# Swapping side chains on a minibinder for an LprI family protein

The target is a lysozyme inhibitor LprI family protein from Photobacterium kishitanii.

Target sequence: MSKVYLFFLLLICFKSIASNNPCDTENGGVIAGYNCVNNKIIIAEKKLDKSYKEALLRINDESPKLITEFNFAQKEWRKYKDAECDFIGKSATDSPWQGVQIKECQLNMILLRAKYIDSVYFG

Starting binder sequence: SSLSKKELKDLFDNFRKALSNSANNQDFSGVKEDIAAAKLLFSKNKGSISKKEVDEILDAIDEALDKAKQSGDVAGAAILQEALADVKKEFD

This is the structural model for those sequences.
Amino acid sequence: MSKVYLFFLLLICFKSIASNNPCDTENGGVIAGYNCVNNKIIIAEKKLDKSYKEALLRINDESPKLITEFNFAQKEWRKYKDAECDFIGKSATDSPWQGVQIKECQLNMILLRAKYIDSVYFG
Amino acid sequence: SSLSKKELKDLFDNFRKALSNSANNQDFSGVKEDIAAAKLLFSKNKGSISKKEVDEILDAIDEALDKAKQSGDVAGAAILQEALADVKKEFD
Repeated sequence: MSKVYLFFLLLICFKSIASNNPCDTENGGVIAGYNCVNNKIIIAEKKLDKSYKEALLRINDESPKLITEFNFAQKEWRKYKDAECDFIGKSATDSPWQGVQIKECQLNMILLRAKYIDSVYFG
Repeated sequence: SSLSKKELKDLFDNFRKALSNSANNQDFSGVKEDIAAAKLLFSKNKGSISKKEVDEILDAIDEALDKAKQSGDVAGAAILQEALADVKKEFD
């Protein structure tokens, strides 16, 4: 299979982060971009909270002894998210936009985690 | 599958210990998840929870809240304050 498909997948992800970002505030600069991404994170965190709570209900119905292990996995995932996104942002730039890129990484990971939790079968 | 009384006690002990660790380390980054799990267990097992167990969780939440305030963790304190009120209301 062609490397062109891998390149297109990378371009799609890049467009979602760099060019298709609704927080691309060419007129507002770094502060406006940071505030916009933080507002998106607030919404995404509520979505993740809902997904987590609904997963707890499914675990309670199927294997309630595993609630503590799921809780531990979620807390470890949060630590991983912070460390990974800190590395990604610092690796991408040392400009004032570094903080925005860290937050964009976090936003993506929160949304992916919520989607994963929504789809996982417990039982 | 339902929880035995021993299993339920062990789960609450785990959450009480997690809150105590947060308080001792002044690290409240996981407190939202701990509270969500504990509140679910309270809600689903209300008739099997003793007064002593409720009091122990309330004490752990209250101590964690005091430490969150002392450390300036506004988000953690807000979560713990709401949890304290919710648990008290559930077992009033």

Every structure and binding effect described here is a computed prediction, and none has been measured.

Mutant 1. With p.Lys44Asn, predicted binding is weaker, so the starting design remains the running best. The binder's Lys44, in helix 2, lies against target Asn60. The shorter asparagine hardly reaches that residue, and binder Leu40 loses its hold on it too. Asparagine is also a poor helix former, which may loosen this end of the interface.

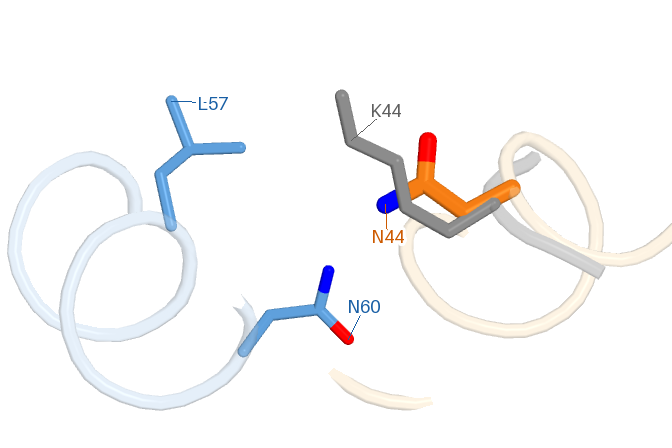
Close-up of p.Lys44Asn near target Leu57 and Asn60, with the old side chain gray, the new one orange and target residues blue. Throughout, dashed lines are the polar contacts of just the one model drawn; the text goes by what most predictions agree on, which may be fewer bonds.

Mutant 2. The pair p.Ala36Arg/p.Leu41Ala comes out far behind in the prediction and is dropped. In helix 2, Ala36 sits against target Tyr52 and Lys53, and Leu41 against target Ile67. The mutant has no reliable docked position. A positive charge beside Lys53 could be responsible, as could the loss of hydrophobic cover over Ile67.

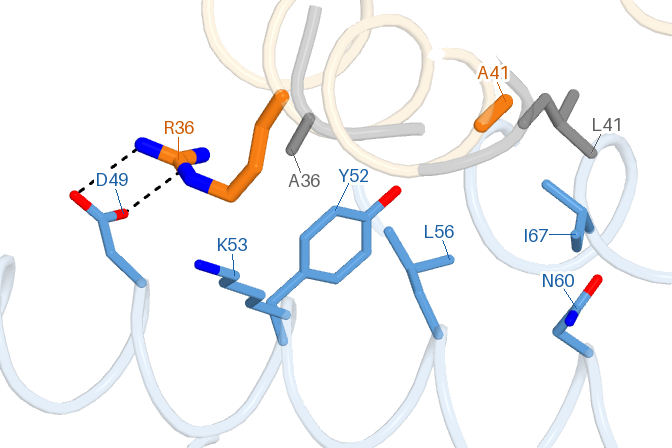
Close-up of p.Ala36Arg/p.Leu41Ala with target residues including Tyr52, Lys53 and Ile67.

Mutant 3. The swap p.Asn14Lys is superior by the score and becomes the running best. Old and new side chains both rest on target Thr68, but their helix 1 neighbors Leu11 and Phe15 now join them, while binder Lys44 slips off target Asn60. Lysine's hydrocarbon stem and greater liking for helices may seat helix 1 more snugly.

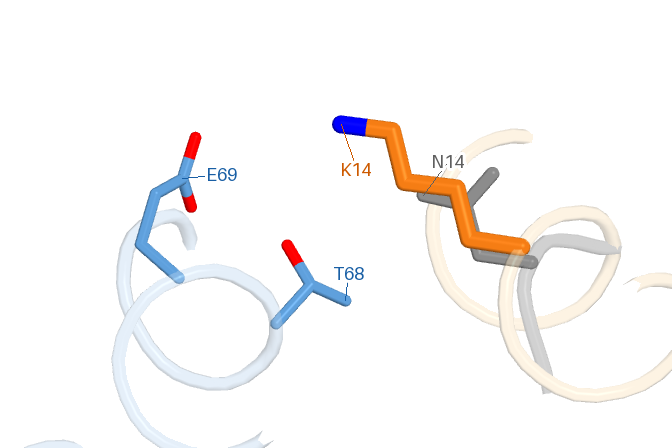
Close-up of p.Asn14Lys with target Thr68 and Glu69.

Mutant 4. Predicted binding is weaker with p.Lys32Asp, and the lysine stays. From helix 2, Lys32 packs against target Asp49 and forms a salt bridge with it, though it also lies near the positive target Arg78. Aspartate gives up both contacts and sets a negative charge beside Asp49, probably turning attraction into repulsion.

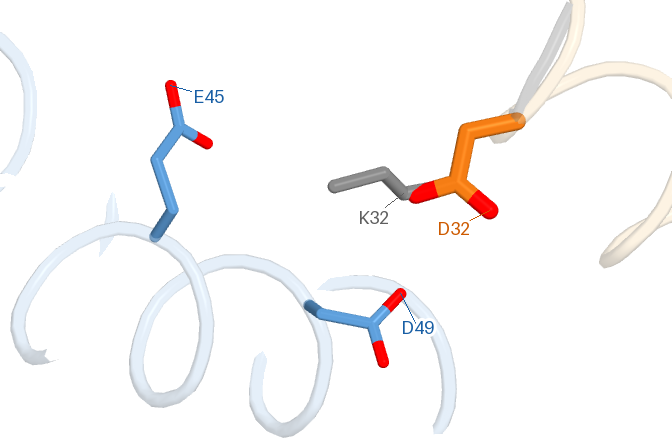
Close-up of p.Lys32Asp with target Glu45 and Asp49.

Mutant 5. The swap p.Ala18Gly is inferior by the score and is set aside. Ala18, in helix 1, only grazes target Lys75, and glycine makes no lasting contact. Binder Phe15 also leaves target Ile67, and the backbone hydrogen bond between binder Glu33 and target Tyr52 disappears. These wider losses suggest that flexible glycine unsettles the helix.

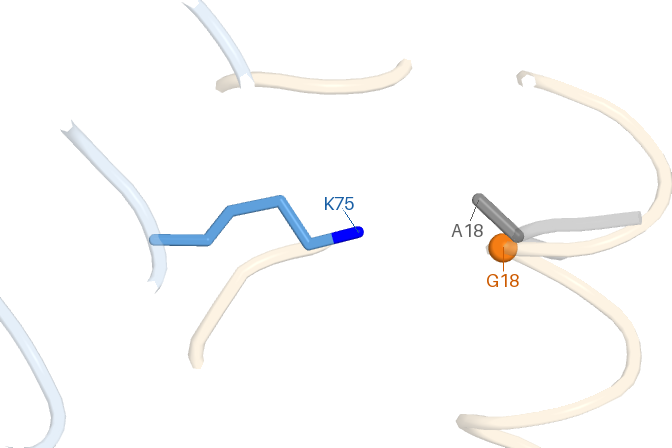
Close-up of p.Ala18Gly with target Lys75.

Mutant 6. With p.Ala37Trp the prediction is about level, and the running best is unchanged. Ala37, in helix 2, touches target Leu56, whereas tryptophan also spreads over Ile67, Thr68 and Asn71. Binder Phe15 loses its contacts with those same added residues. The large ring seems to take over a neighbor's work, for no net gain.

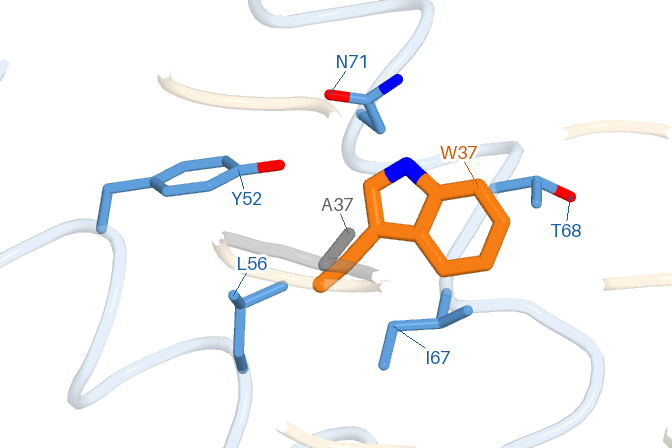
Close-up of p.Ala37Trp with target Tyr52, Leu56, Ile67, Thr68 and Asn71.

Mutant 7. The swap p.Ser29Arg comes out ahead in the prediction and is carried forward. From the loop before helix 2, serine just brushes target Arg78. Arginine stretches along target Arg78 and Lys79 to form a salt bridge with Asp82, and binder Lys32 gains one with target Glu45. These charge pairs appear to outweigh the losses: binder Phe15 leaves target Asn71, and binder Glu33 gives up packing on Arg78 and its backbone hydrogen bond with Tyr52.

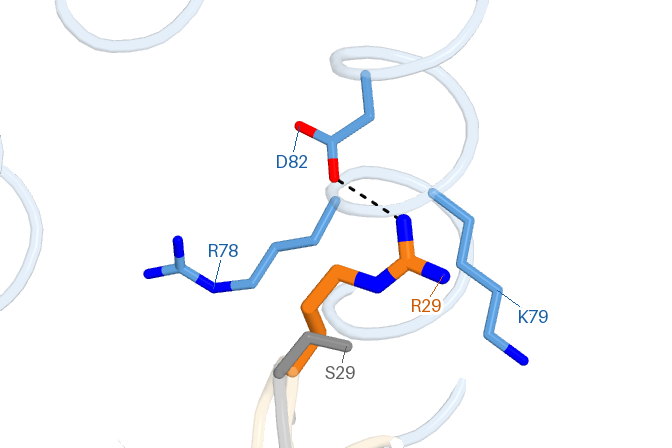
Close-up of p.Ser29Arg with target Arg78, Lys79 and Asp82.

Mutant 8. For p.Ser1Arg/p.Leu40Ala, predicted binding is much weaker, and neither swap is kept. Ser1, at the binder's tip, hydrogen bonds to the backbone of target Asp61, while Leu40 in helix 2 covers target Leu56, Leu57 and Asn60. The mutant cannot be placed on the target with confidence. Stripping that hydrophobic patch of its partner is a plausible cause, but the swaps are not tested separately.

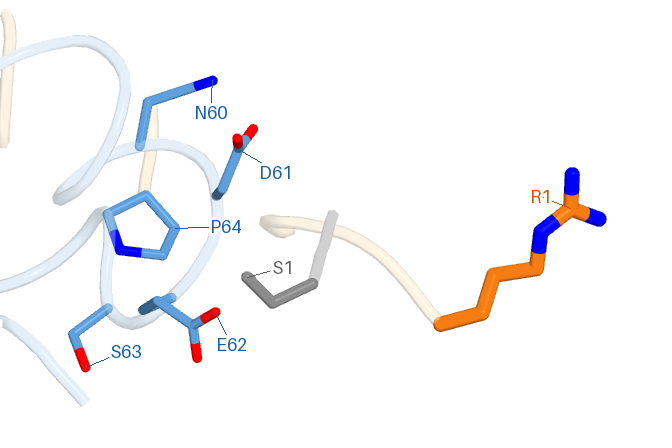
Close-up of p.Ser1Arg, laid onto the earlier design's pose, with target Asn60 through Pro64.

Mutant 9. The pair p.Asp27Trp/p.Glu33Leu is far inferior by the score and is discarded. Asp27, in a loop, has only slight contact with target Lys79. Glu33, in helix 2, packs against target Tyr52 and Gln74, hydrogen bonds to Gln74 and forms a salt bridge with Arg78, despite lying near Asp49. No dependable complex emerges for the mutant. Leucine cannot make those polar bonds, though a bulky tryptophan in the loop could also be at fault.

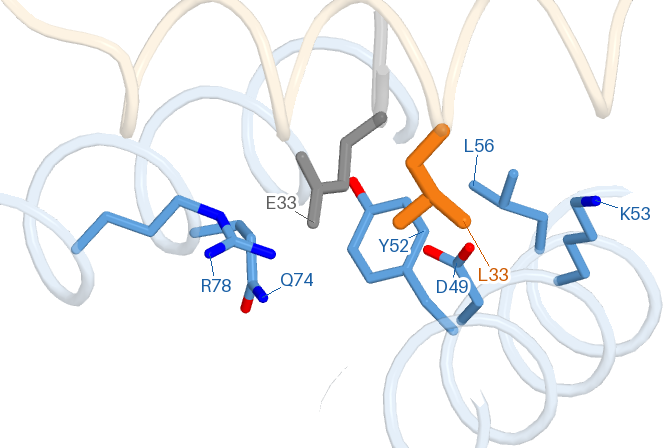
Close-up of p.Glu33Leu, laid onto the earlier design's pose, with target residues including Tyr52, Gln74 and Arg78.

Mutant 10. With p.Ala36Met/p.Lys88Arg, predicted binding is stronger, and both swaps enter the running best. In helix 2, Ala36 touches target Lys53, while methionine reaches to target Asp49. Position 88, in helix 4, makes no steady target contact as lysine or arginine. A flexible, uncharged side chain filling space at position 36 is the more obvious explanation, but an indirect effect of Arg88 cannot be excluded.

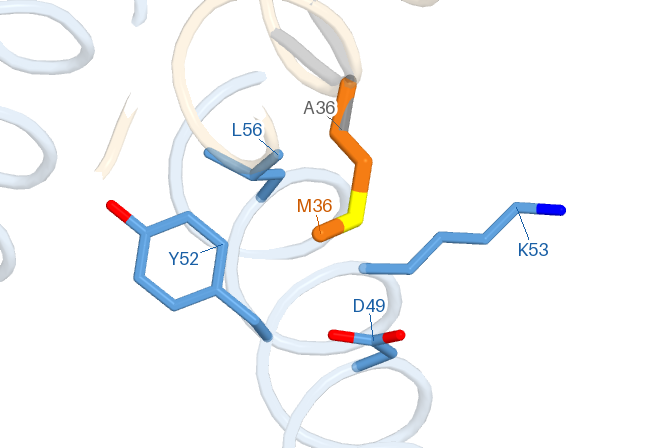
Close-up of p.Ala36Met with target Asp49, Tyr52, Lys53 and Leu56.

Mutant 11. The pair p.Ala18Tyr/p.Arg29Trp comes out far behind in the prediction and goes no further. Tyr18 reaches target Thr68, where alanine only skimmed Lys75. Trp29 lies on target Glu45 and Arg78, without arginine's packing on Lys79 or its salt bridge to Asp82. Binder Lys32 also loses its bridge to Glu45 and its packing on Asp49. New contacts from binder Phe15 to target Asn71, and from Ser22 and Asp34 to target Lys75, do not compensate. The lost charge pairs may matter most, though either swap could contribute.

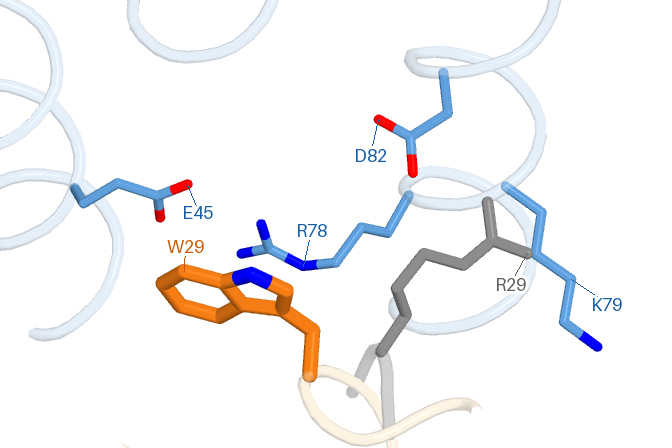
Close-up of p.Arg29Trp with target Glu45, Arg78, Lys79 and Asp82.

Mutant 12. Predicted binding is much weaker for p.Met36Arg/p.Lys44Arg, so the running best stands. Met36 rests on target Asp49, and Lys44 by now only brushes target Leu57 and Asn60. The mutant's placement is too uncertain to yield contacts. Arginine at position 36 also features in mutant 2, which casts suspicion on a positive charge near target Lys53, although a second swap accompanies it each time.

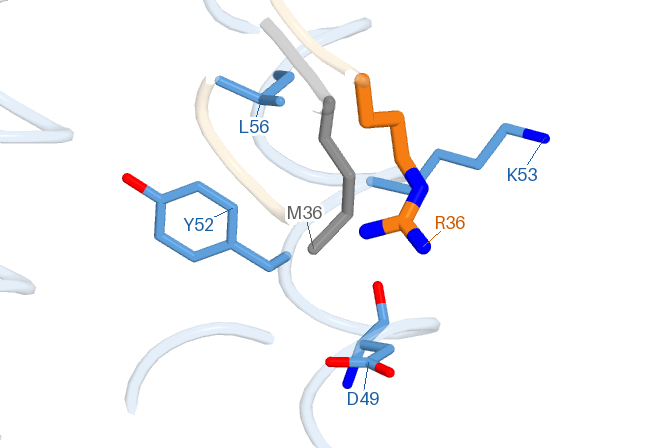
Close-up of p.Met36Arg, laid onto the earlier design's pose, with target Asp49, Tyr52, Lys53 and Leu56.

Mutant 13. The pair p.Phe15Thr/p.Gly30Gln is about even by the score and is not adopted. Phe15 covers target Ile67 and Thr68, whereas threonine scarcely meets Thr68. In the loop, Gln30 packs against target Lys75, which glycine only approached. Elsewhere, binder Ser22 hydrogen bonds to Lys75, Ala37 reaches target Asn71 and Arg29 trades target Lys79 for Glu45, while binder Glu7 lets go of target Lys65. Gains and losses appear to cancel.

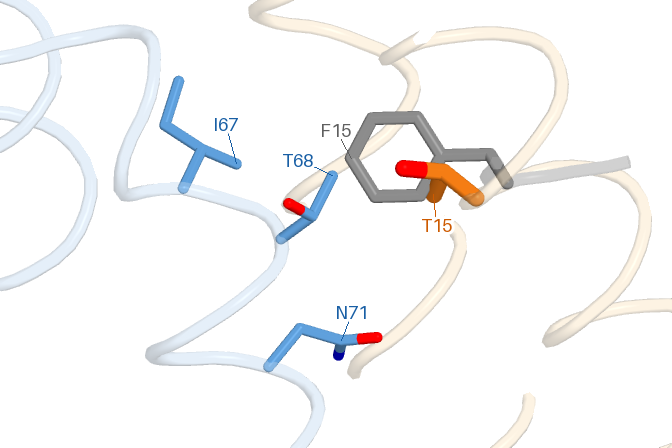
Close-up of p.Phe15Thr with target Ile67, Thr68 and Asn71.

Mutant 14. The pair p.Phe15Met/p.Ala37Thr comes out ahead in the prediction and becomes the running best. Met15 lies on target Thr68 and Asn71, where phenylalanine lay on Ile67 and Thr68. Thr37 keeps alanine's contact with target Leu56, adds packing on Ile67 and Asn71, and hydrogen bonds to Tyr52 and Asn71. Binder Leu11 also reaches Ile67, and binder Ser22 and Asp34 gain contacts with target Lys75. Threonine's methyl and hydroxyl seem suited to this partly polar pocket, and pliable methionine may make room for them, but the credit belongs to the pair.

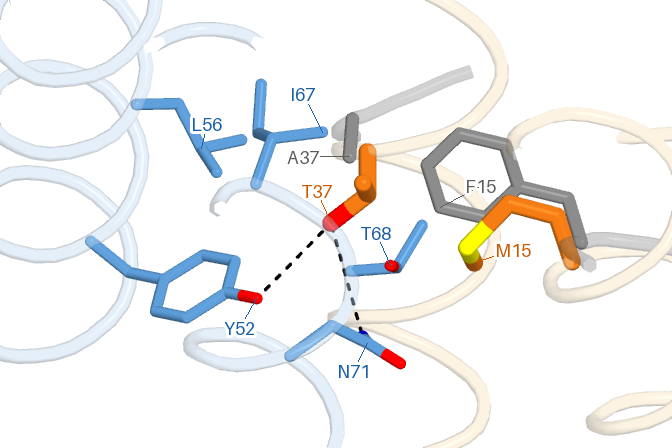
Close-up of p.Phe15Met/p.Ala37Thr with target Tyr52, Leu56, Ile67, Thr68 and Asn71.

Mutant 15. With p.Leu3Lys/p.Asp34Arg the design is far inferior by the score, and both swaps are rejected. Leu3, ahead of helix 1, sits against target Pro64 and Lys65. Asp34, in helix 2, hydrogen bonds to target Asn71 and forms a salt bridge with Lys75. The mutant finds no convincing binding position. Each swap brings a positive charge toward a target lysine, so either could repel.

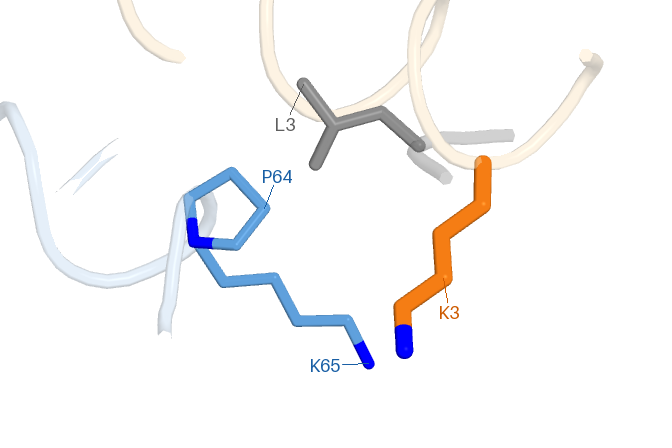
Close-up of p.Leu3Lys, laid onto the earlier design's pose, with target Pro64 and Lys65.

Mutant 16. Predicted binding is essentially unchanged by p.Leu41Ile, and leucine is retained. Both side chains pack against target Ile67, although binder Thr37 loses its hydrogen bond to target Asn71 in the mutant. This spot on helix 2 seems to accept either shape of a similarly sized hydrophobic residue.

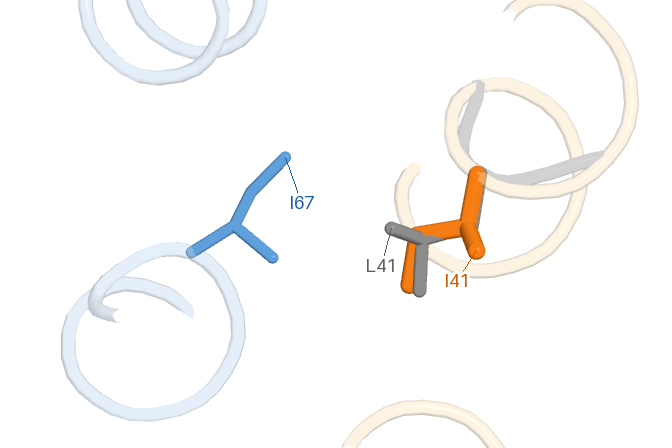
Close-up of p.Leu41Ile with target Ile67.

Mutant 17. The helix 1 pair p.Glu7Gln/p.Ser22Gly comes out roughly level in the prediction and is not carried forward. Gln7 loses glutamate's packing and salt bridge with target Lys65, and Gly22 loses serine's hydrogen bond to target Lys75. The backbone of binder Ala18 bonds to Lys75 instead. Binder Leu11 leaves target Ile67, and Arg29 shifts from target Lys79 and Asp82 to Glu45. The contacts do not explain why so many losses cost so little.

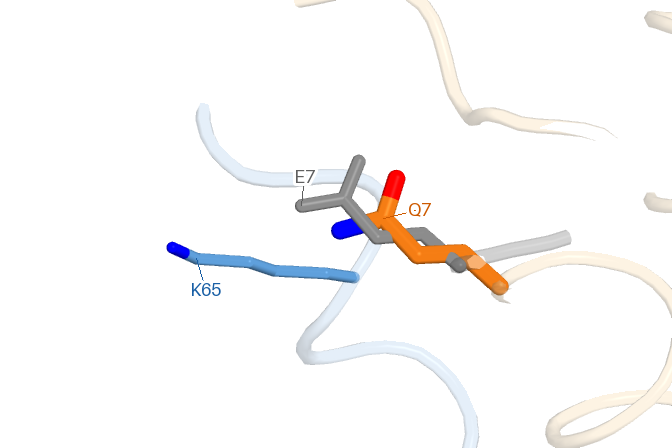
Close-up of p.Glu7Gln with target Lys65.

Mutant 18. The swap p.Lys14Leu is about equal by the score, leaving the running best in place. Leucine rests on target Thr68 just as lysine does. This suggests that the gain in mutant 3 comes from nonpolar packing or helix stability, with little need for the charge.

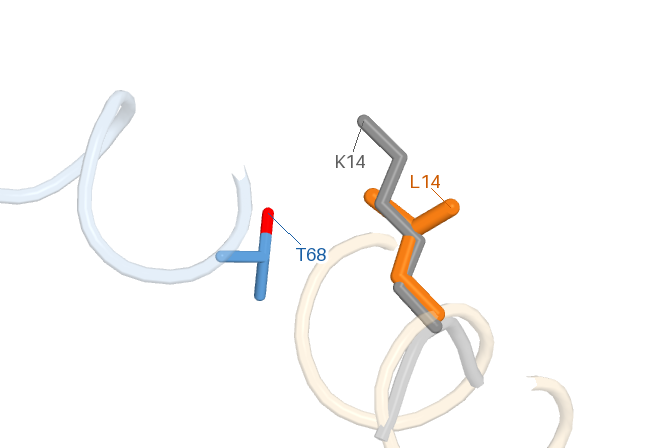
Close-up of p.Lys14Leu with target Thr68.

The best design overall is mutant 14, which carries p.Asn14Lys/p.Phe15Met/p.Ser29Arg/p.Ala36Met/p.Ala37Thr/p.Lys88Arg. Its predicted binding is much stronger than the starting design's, and its interface is modelled with confidence.

Final binder sequence: SSLSKKELKDLFDKMRKALSNSANNQDFRGVKEDIMTAKLLFSKNKGSISKKEVDEILDAIDEALDKAKQSGDVAGAAILQEALADVRKEFD

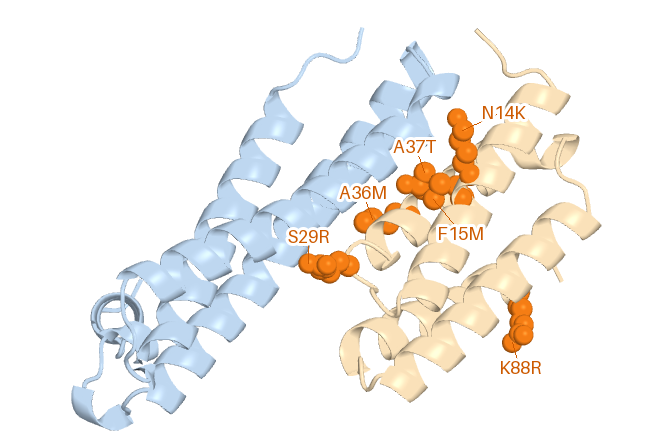
The whole final complex, with the target pale blue, the binder pale orange and side chains that differ from the start as orange spheres.

For this target, the predictions favor a hydrophobic patch flanked by matched charges. Binder helix 2 carries most of the interface. Leu40 covers target Leu56 and Leu57, leucine or isoleucine at position 41 meets target Ile67, and Thr37 packs beside them while hydrogen bonding to target Tyr52 and Asn71. In the final model, uncharged Met36 spans target Asp49, Tyr52 and Lys53. Helix 1 adds nonpolar packing around target Thr68 through Leu11, Met15 and a lysine or leucine at position 14, with binder Leu3 against target Pro64 and Lys65.

Among the charges, the predictions favor positive side chains at binder positions 29 and 32, facing target Asp82, Glu45 and Asp49, and acidic ones at 33 and 34, facing target Arg78 and Lys75. The salt bridge from binder Glu7 appears dispensable.

Single swaps argue against aspartate at binder position 32, glycine at 18 and asparagine at 44, and show no benefit from tryptophan at 37. Paired swaps warn, less specifically, against shrinking Leu40 or Leu41, placing positive charges at 3, 34 or 36, and replacing Arg29 or Glu33 with hydrophobic residues.